# Designing a nanobody against a pRiA4b Orf3-like protein

The target was a plasmid pRiA4b Orf3-like domain-containing protein from Streptosporangiaceae, possibly a single domain of it.

Target sequence: MDTIHQLKVSLRGVQPVVWRRVHVASTANLWELHCIIQAAMGWENIHLHVFVKDWIEYGDNAKSGYDVTLARLLPKAGARLAYRYDFGDRWDHDIEVEKIHRPAKNVAYPRCSAGGRACPPEDSGGRALSGSAACP

Starting nanobody (VHH): QVQLQESGGGLVQPGGSLRLSCTASESLDNILRVGWYRQISGKERELVARINLITDRTDYSDSVKGRFTITRDNTKNTVYLQMNSLKRGDTAVYYCNAVELSRAGITDIWGQGTQVTVSS

Co-folded model of the target and the binder:
Amino acid sequence: MDTIHQLKVSLRGVQPVVWRRVHVASTANLWELHCIIQAAMGWENIHLHVFVKDWIEYGDNAKSGYDVTLARLLPKAGARLAYRYDFGDRWDHDIEVEKIHRPAKNVAYPRCSAGGRACPPEDSGGRALSGSAACP
Amino acid sequence: QVQLQESGGGLVQPGGSLRLSCTASESLDNILRVGWYRQISGKERELVARINLITDRTDYSDSVKGRFTITRDNTKNTVYLQMNSLKRGDTAVYYCNAVELSRAGITDIWGQGTQVTVSS
């Protein structure tokens, strides 16, 4: 693992905006990314999900996300990926690659480094995530 | 099971307009994308227009760009194809296709087809 994808994950259509900045190994696959987003948003992975890139859907009962990595799918800053969780409530997210960087010394990955509406920075002593602003 | 009901086909003069409707029997929540296809007599079914219901991205065949517009209305569980500046070459049976995600996997769902005839 040589690089880290820094991703901004924003809930679409929610005001004020709920977002998280996550740092994920570039070798991670889409299922791993799904689990990271679930943790960052404080969700329990109890609904169907799908990622969409261009005209291809990956995820639950779609094309397998195990076989595609962030490095292959999102190869440079500015690349975008759509993510839907819960087809009844339709929590849609916009994911954008902010940068691809080298791992920082003595930092564990994956990690959530920032967020709007209650994702504390990882080094803040673990304030509880407030998922209530946008989560069911 | 989601079922699709198409409407809006018919006979129209060249240069005229029609709007096709594709109404789903249930909410569009589980539908990933919807496409309009057409089958010109003696040819294979071909894509005309499609919309991804997660990203709202649309795509059109070259033969209809600038003349046809695909839109959706979630409150009516309906996807529309607005067809303007119709030509005799647009005569075909038009089919709505929805790609549904369910516990059983991805399933293509097709409507019965509606005839569009462009004739003077």

The site spanned strands bearing the target's Val52, Glu57 and Arg84, and loops bearing its Trp55, Asn61, Phe87 and Arg90. The nanobody met it with its binding loops, CDR1, CDR2 and CDR3. Numbering ran sequentially along each chain, without an antibody scheme.

All structures and changes in binding came from computation, not experiment. Each candidate was compared with its parent, the best design up to that point.

## CDR1 and the loops beside it

The first candidate had glutamate in place of Arg33, isoleucine in place of Leu101 and lysine in place of Arg103. On the target, Glu57 had formed a salt bridge with the first, Asn61 and Phe87 had touched the second, and Asn61 had hydrogen-bonded to the backbone of the third. Computed binding went down, and no reliable binding position emerged. Repulsion between glutamates was a plausible cause, though not an isolated one.

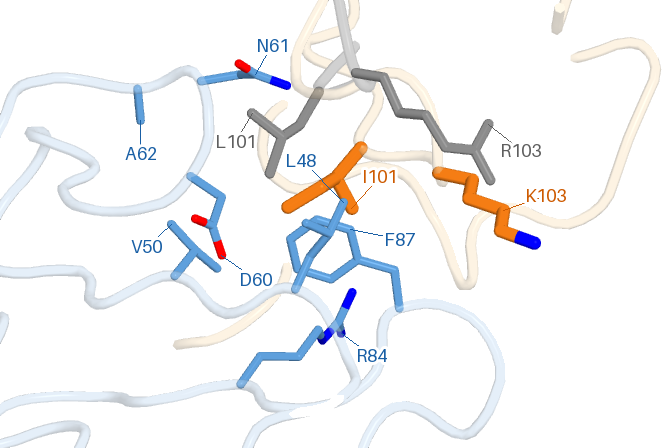
Isoleucine in place of Leu101 and lysine in place of Arg103, with old side chains gray, new ones orange, and target residues including Asn61 and Phe87 blue. Each close-up shows one of several predicted models, with close polar atoms joined by dashes; only those that persist from model to model count as bonds in the text.

Next came serine in place of Asp29 and valine in place of Leu32. The aspartate had paired with target Arg90 and bonded through its backbone to target Arg84, while the leucine had rested on target Glu57 and Phe87. This candidate scored below the parent. Its placement was uncertain, but the shorter side chains may have fallen short of their partners.

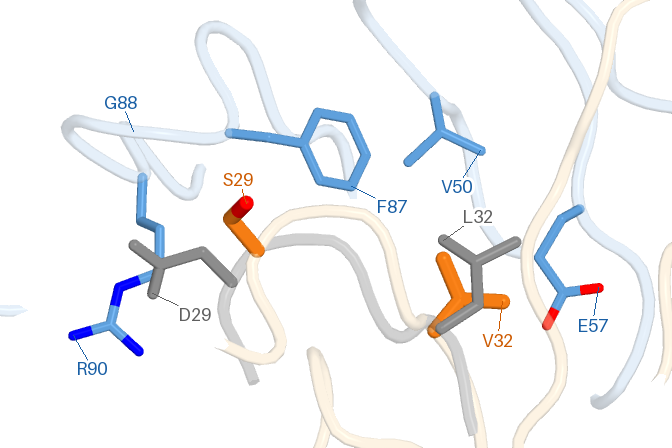
Serine in place of Asp29 and valine in place of Leu32, overlaid on the parent's pose near target Glu57, Phe87 and Arg90.

Asparagine in place of Asp29 was combined with valine in place of Ile54 and isoleucine in place of Thr55. The aspartate had faced target Arg90; both CDR2 residues had touched target Val52, and Ile54 also target Arg84. Computed binding was essentially unchanged, so the parent stayed. The salt bridge at position 29 disappeared, the new isoleucine leaned on target Asp54, and CDR3 lost contacts with target Asn61. The contacts did not explain why these losses cost so little.

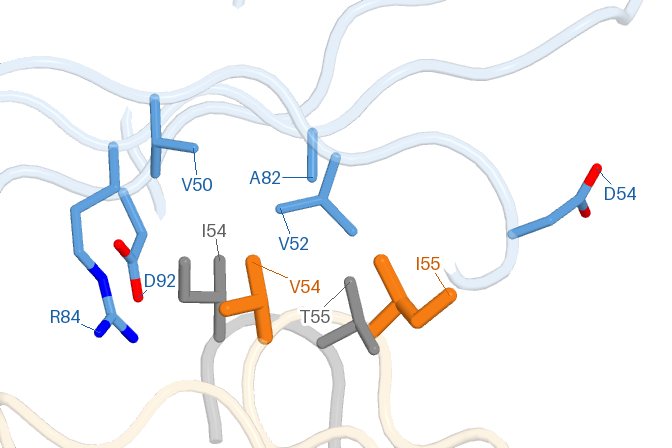
Valine in place of Ile54 and isoleucine in place of Thr55, near target Val52, Asp54 and Arg84.

Another candidate put aspartate in place of Asn30, glutamine in place of Arg33 and phenylalanine in place of Arg50. These had, respectively, grazed target Phe87, paired with target Glu57 and lain against target Trp55. The result was a large predicted loss, with no dependable model of the complex. Removing either arginine could have contributed.

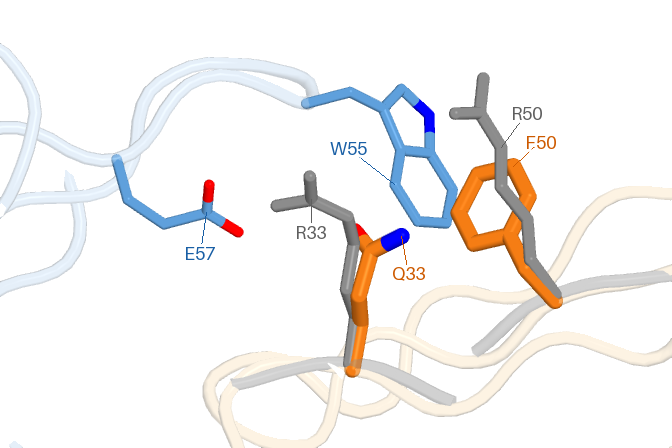
Glutamine in place of Arg33 and phenylalanine in place of Arg50, overlaid on the parent's pose beside target Trp55 and Glu57.

## CDR2, CDR3 and the surface around target Trp55

Valine in place of Ile54 returned, now with arginine in place of Ser102. The isoleucine had touched target Val52 and Arg84, and the serine's backbone had bonded to target Asn61. The pair was expected to help, and this candidate became the parent. Those contacts persisted, the backbone of binder Leu53 gained a hydrogen bond to target Arg84, and binder Arg57 left target Trp55. The smaller valine may have let CDR2 settle differently, but neither replacement was tested alone.

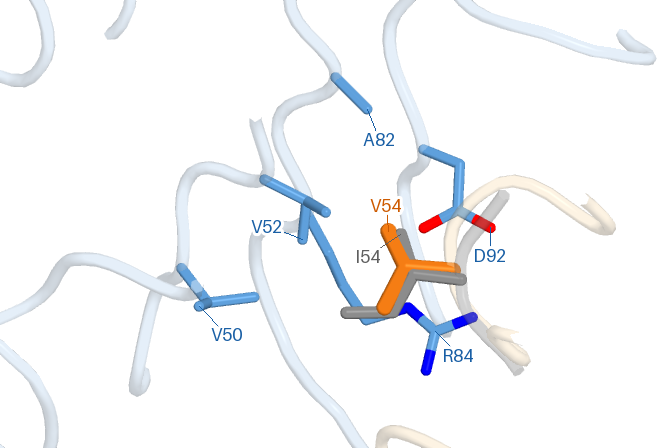
Valine in place of Ile54, among target Val52, Ala82 and Arg84.

The following candidate carried arginine in place of Asp29, valine in place of Thr58 and leucine in place of Arg103. The aspartate had paired with target Arg90, the threonine had brushed target Trp55, and Arg103 had contacted target Leu48 and Asn61. Computed binding fell sharply, and the nanobody could not be placed with confidence. A positive charge facing target Arg90 was one likely liability.

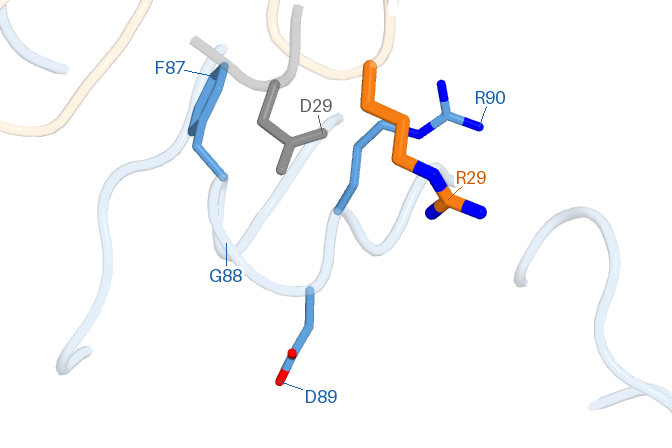
Arginine in place of Asp29, near target Phe87, Asp89 and Arg90.

Isoleucine in place of Arg50, which had lain against target Trp55, was tried alone. It scored far below the parent and gave no trustworthy complex. Arginine can spread its flat, charged end over an aromatic ring, an interaction that a short, branched hydrocarbon probably could not replace.

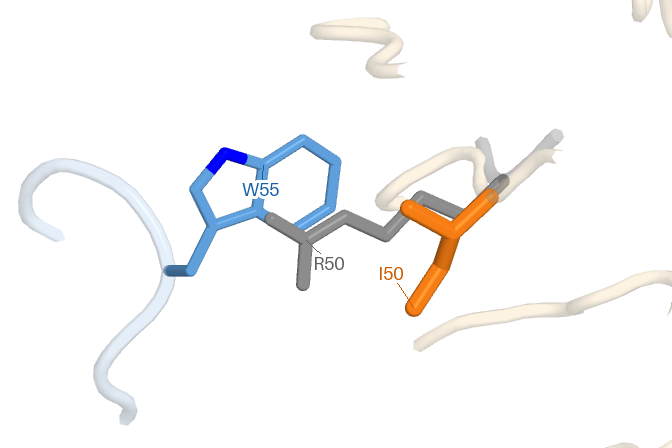
Isoleucine in place of Arg50, beside target Trp55.

Tryptophan in place of Arg102 altered a residue whose backbone had bonded to target Asn61. It was expected to hurt. The tryptophan lost that bond and only skimmed target Leu48, while binder Leu101 parted from target Asn61 and binder Arg103 from target Leu48. The bulky ring apparently unsettled the surrounding loop.

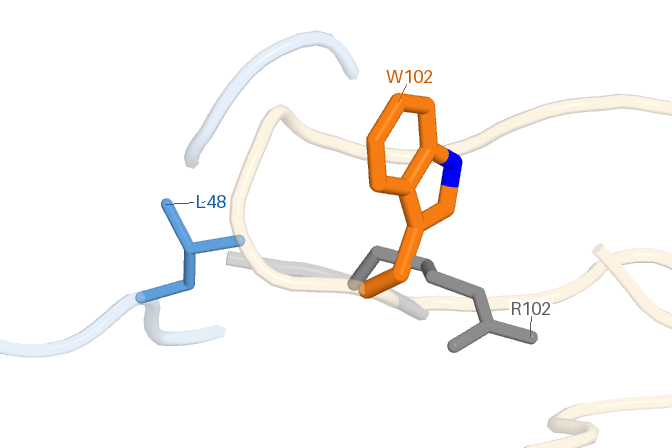
Tryptophan in place of Arg102 near target Leu48, with the parent overlaid on the new pose.

Glutamine in place of Asn52 lengthened a side chain that had touched target Trp55 in the parent. Computed binding went up greatly, and the replacement was carried forward. The glutamine kept that contact, reached target Val52 and hydrogen-bonded to target Glu57. Binder Arg57 also settled against target Asp54 and Trp55, although binder Leu53 lost its backbone bond. The extra methylene probably gave the amide better reach across this partly polar, partly hydrophobic patch.

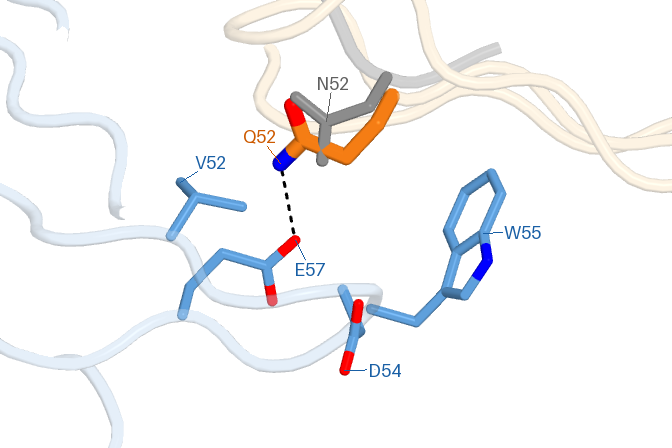
Glutamine in place of Asn52, near target Val52, Trp55 and Glu57.

## CDR1, CDR2 and the target's charged residues

Valine in place of Leu32 was then joined by serine in place of both Arg50 and Asp59. The leucine had contacted target Glu57 and Phe87, and the other two had bordered target Trp55. This was expected to be a much weaker binder, and its orientation was unresolved. Shortening all three side chains presumably stripped cover from the target's aromatic rings.

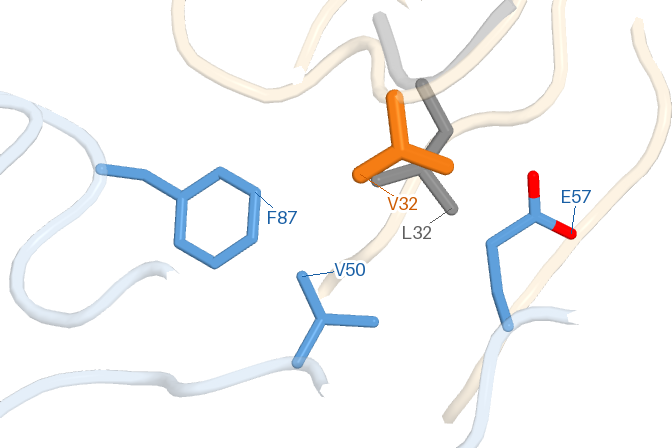
Valine in place of Leu32, near target Val50, Glu57 and Phe87.

Asparagine in place of Asp29, this time alone, removed the charge that had paired with target Arg90. The candidate scored level with the parent and was not kept. The asparagine still lay against that arginine and hydrogen-bonded to it, suggesting that a neutral polar contact could stand in for the salt bridge.

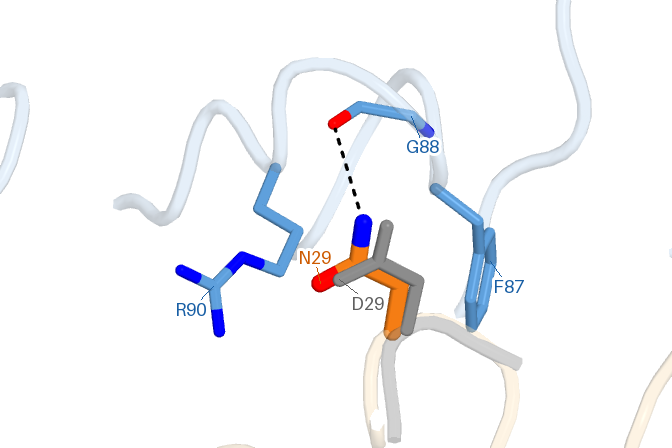
Asparagine in place of Asp29, beside target Gly88 and Arg90.

Asparagine in place of Asp29 was also tried with glutamate in place of Arg57 and lysine in place of Ile106. The aspartate had paired with target Arg90; the binder's arginine had paired with target Asp54 and touched target Trp55; the isoleucine had rested on target Asn61 and Ala62. A predicted gain made this the new parent.

Binder Asn29 now hydrogen-bonded to the target's Arg84, Gly88 and Arg90. The new glutamate touched target Trp55 without the old salt bridge, and the lysine formed one with the target's Glu57. Since asparagine alone had made no difference, the gain probably involved one or both of its companions.

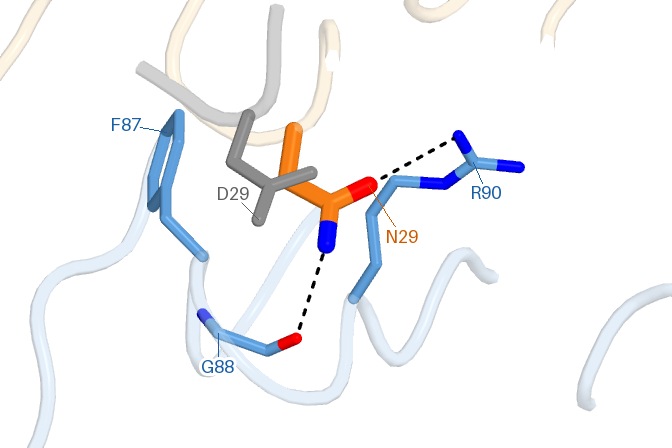
Asparagine in place of Asp29, with target Phe87, Gly88 and Arg90.

The next candidate had isoleucine in place of Asn29, tyrosine in place of Val54 and tryptophan in place of Arg102. The asparagine had made hydrogen bonds around target Arg90, the valine had nestled against target Val52 and Arg84, and the backbone of Arg102 had bonded to target Asn61. It scored far below the parent, with no convincing arrangement on the target. The tryptophan had already been unfavorable alone, and lost hydrogen bonds or crowding by tyrosine may have added to the cost.

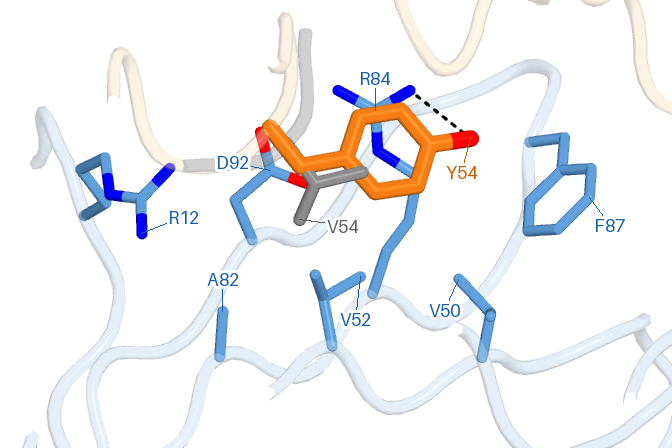
Tyrosine in place of Val54, among target Arg12, Val52 and Arg84.

Asparagine in place of Leu53 came with alanine in place of Val54. The old residues' backbones had bonded to target Arg84 and Arg12, respectively, and the valine's side chain had touched target Val52 and Arg84. The predicted loss was large. Both backbone bonds survived, and binder Asp56 gained a salt bridge with target Arg12, but the alanine lost the valine's packing and binder Thr55 left target Val52. Polar contacts seemed unable to compensate for a poorer hydrophobic fit.

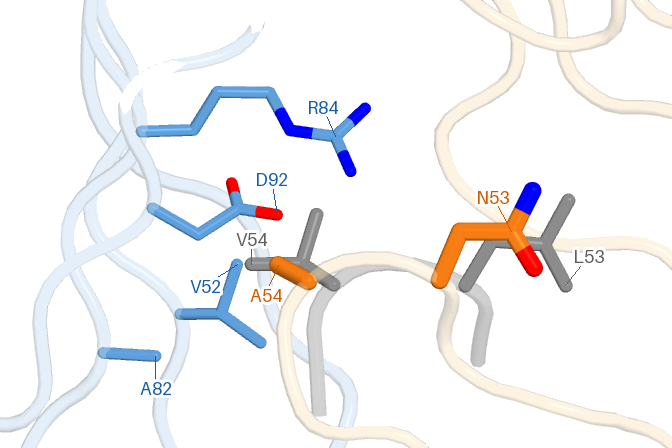
Asparagine in place of Leu53 and alanine in place of Val54, near target Val52, Ala82 and Arg84.

Another candidate used lysine in place of Arg50, isoleucine in place of Leu53 and valine in place of Thr55, whose respective target partners had been Trp55, Arg84 and Val52. Computed binding dropped steeply. The lysine and valine kept their contacts, but the isoleucine made no lasting one, and binder Asn29 lost its bond to target Gly88. Even similar side chains may have fitted poorly, since lysine lacks arginine's flat end, isoleucine branches nearer the backbone than leucine, and valine lacks threonine's hydroxyl.

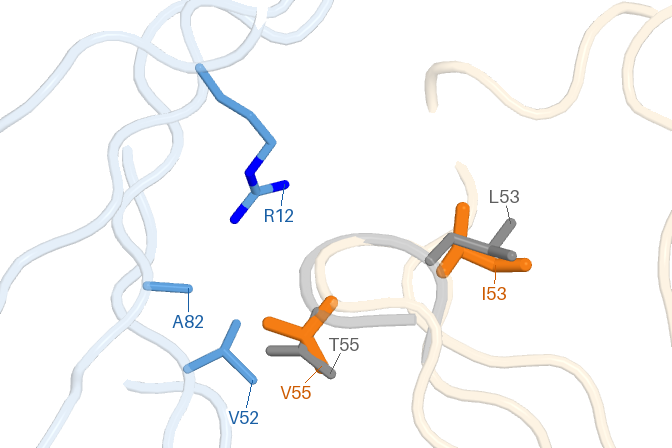
Isoleucine in place of Leu53 and valine in place of Thr55, near target Arg12, Val52 and Ala82.

## CDR3 and its neighbors around target Asn61 and Phe87

Lysine in place of Leu32, leucine in place of Gln52 and methionine in place of Arg102 were tested together. Leu32 had touched target Glu57 and Phe87, Gln52 had spanned target Val52, Trp55 and Glu57, and Arg102 had made its backbone bond to target Asn61. The set was expected to hurt badly, and no clear binding mode was found. Burying a charge beside target Phe87 and losing the glutamine's hydrogen bond were both possible causes.

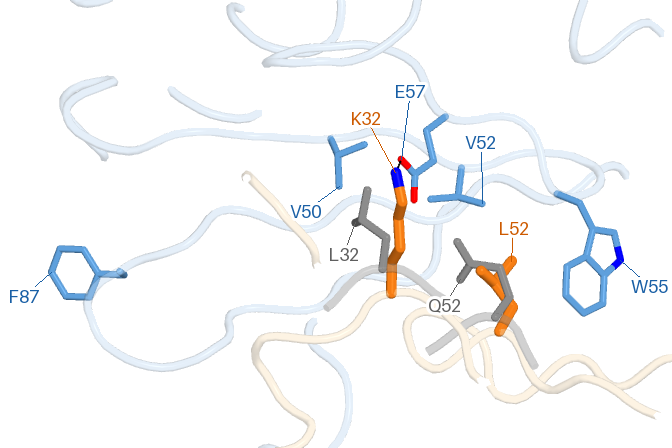
Lysine in place of Leu32 and leucine in place of Gln52, near target Trp55, Glu57 and Phe87.

Arginine in place of Ile51 accompanied phenylalanine in place of Leu101. The isoleucine had scarcely reached target Trp55, whereas the leucine had sat against target Leu48, Asn61 and Phe87. Computed binding held roughly steady, and the parent was retained. The arginine remained peripheral, while the ring added contacts with target Asp60 and Ala62. Hydrogen bonds lost by binder Asn29 and Arg102 may have offset the extra packing.

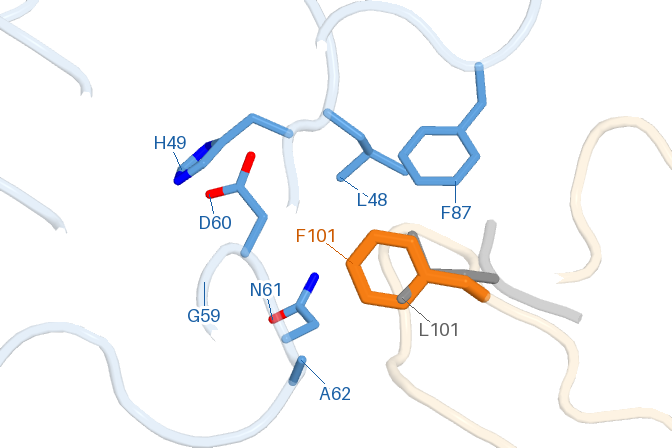
Phenylalanine in place of Leu101, among target Leu48, Asp60, Asn61, Ala62 and Phe87.

A further candidate put threonine in place of Ile51, phenylalanine in place of Arg102 and alanine in place of Gly105. The arginine's backbone had bonded to target Asn61, which the glycine had only grazed, as the isoleucine had grazed target Trp55. It was expected to be a weaker binder. The threonine and alanine stayed marginal, and the phenylalanine found no stable partner. Binder Lys106 gained contacts with target Asn61 and Ala62, but binder Asn29 lost bonds to target Arg84 and Gly88. The earlier tryptophan result made the aromatic ring a reasonable suspect.

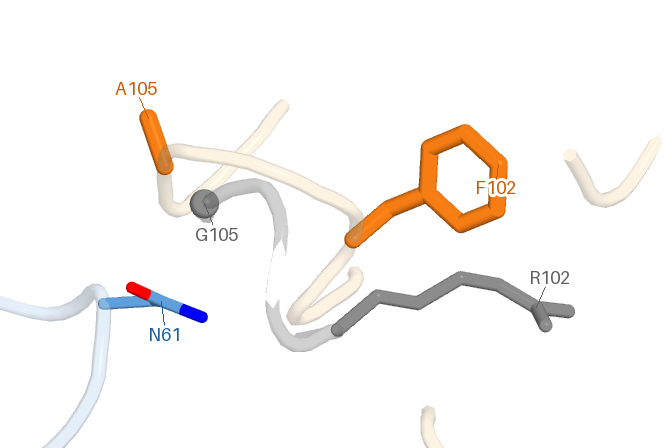
Phenylalanine in place of Arg102 and alanine in place of Gly105 near target Asn61, with the parent overlaid on the new pose.

## The interface as a whole

The best design carried six replacements: Asn29, Gln52, Val54, Glu57, Arg102 and Lys106. It was expected to be a far stronger binder than the starting nanobody, and its interface was modelled with confidence.

Final sequence: QVQLQESGGGLVQPGGSLRLSCTASESLNNILRVGWYRQISGKERELVARIQLVTDETDYSDSVKGRFTITRDNTKNTVYLQMNSLKRGDTAVYYCNAVELRRAGKTDIWGQGTQVTVSS

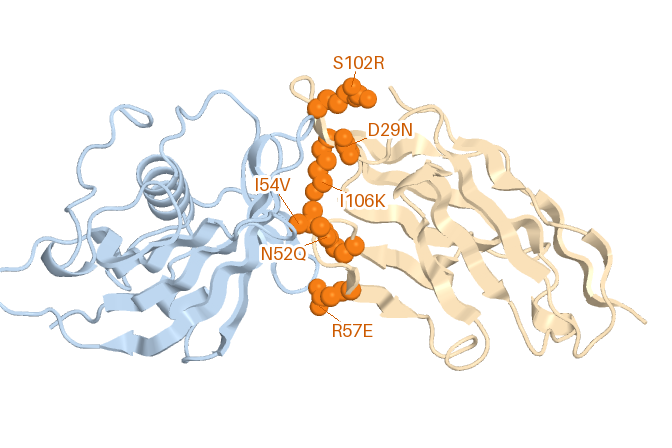
The whole final complex, with the target pale blue, the binder pale orange and side chains that differ from the start as orange spheres.

In CDR2, the predictions favored arginine at binder position 50 against target Trp55, and glutamine at 52 reaching target Val52, Trp55 and Glu57. Single replacements supported both choices. Combined replacements suggested keeping leucine at 53 and a branched hydrophobic side chain such as valine at 54, against target Val52 and Arg84.

In CDR1, they favored aspartate or asparagine at 29 facing target Arg90 and, less directly, leucine at 32 on target Phe87 and arginine at 33 beside target Glu57. The preferred CDR3 offered that same glutamate a lysine from position 106, covered target Leu48 and Phe87 with a sizable hydrophobic residue at 101, and bonded to target Asn61 through the backbones of arginines 102 and 103.

The predictions argued against replacing binder Arg50 or putting an aromatic ring at 102. More tentatively, they disfavored reversing the charge at 29 or 33, shortening or charging 32, and making 54 either tiny or bulky.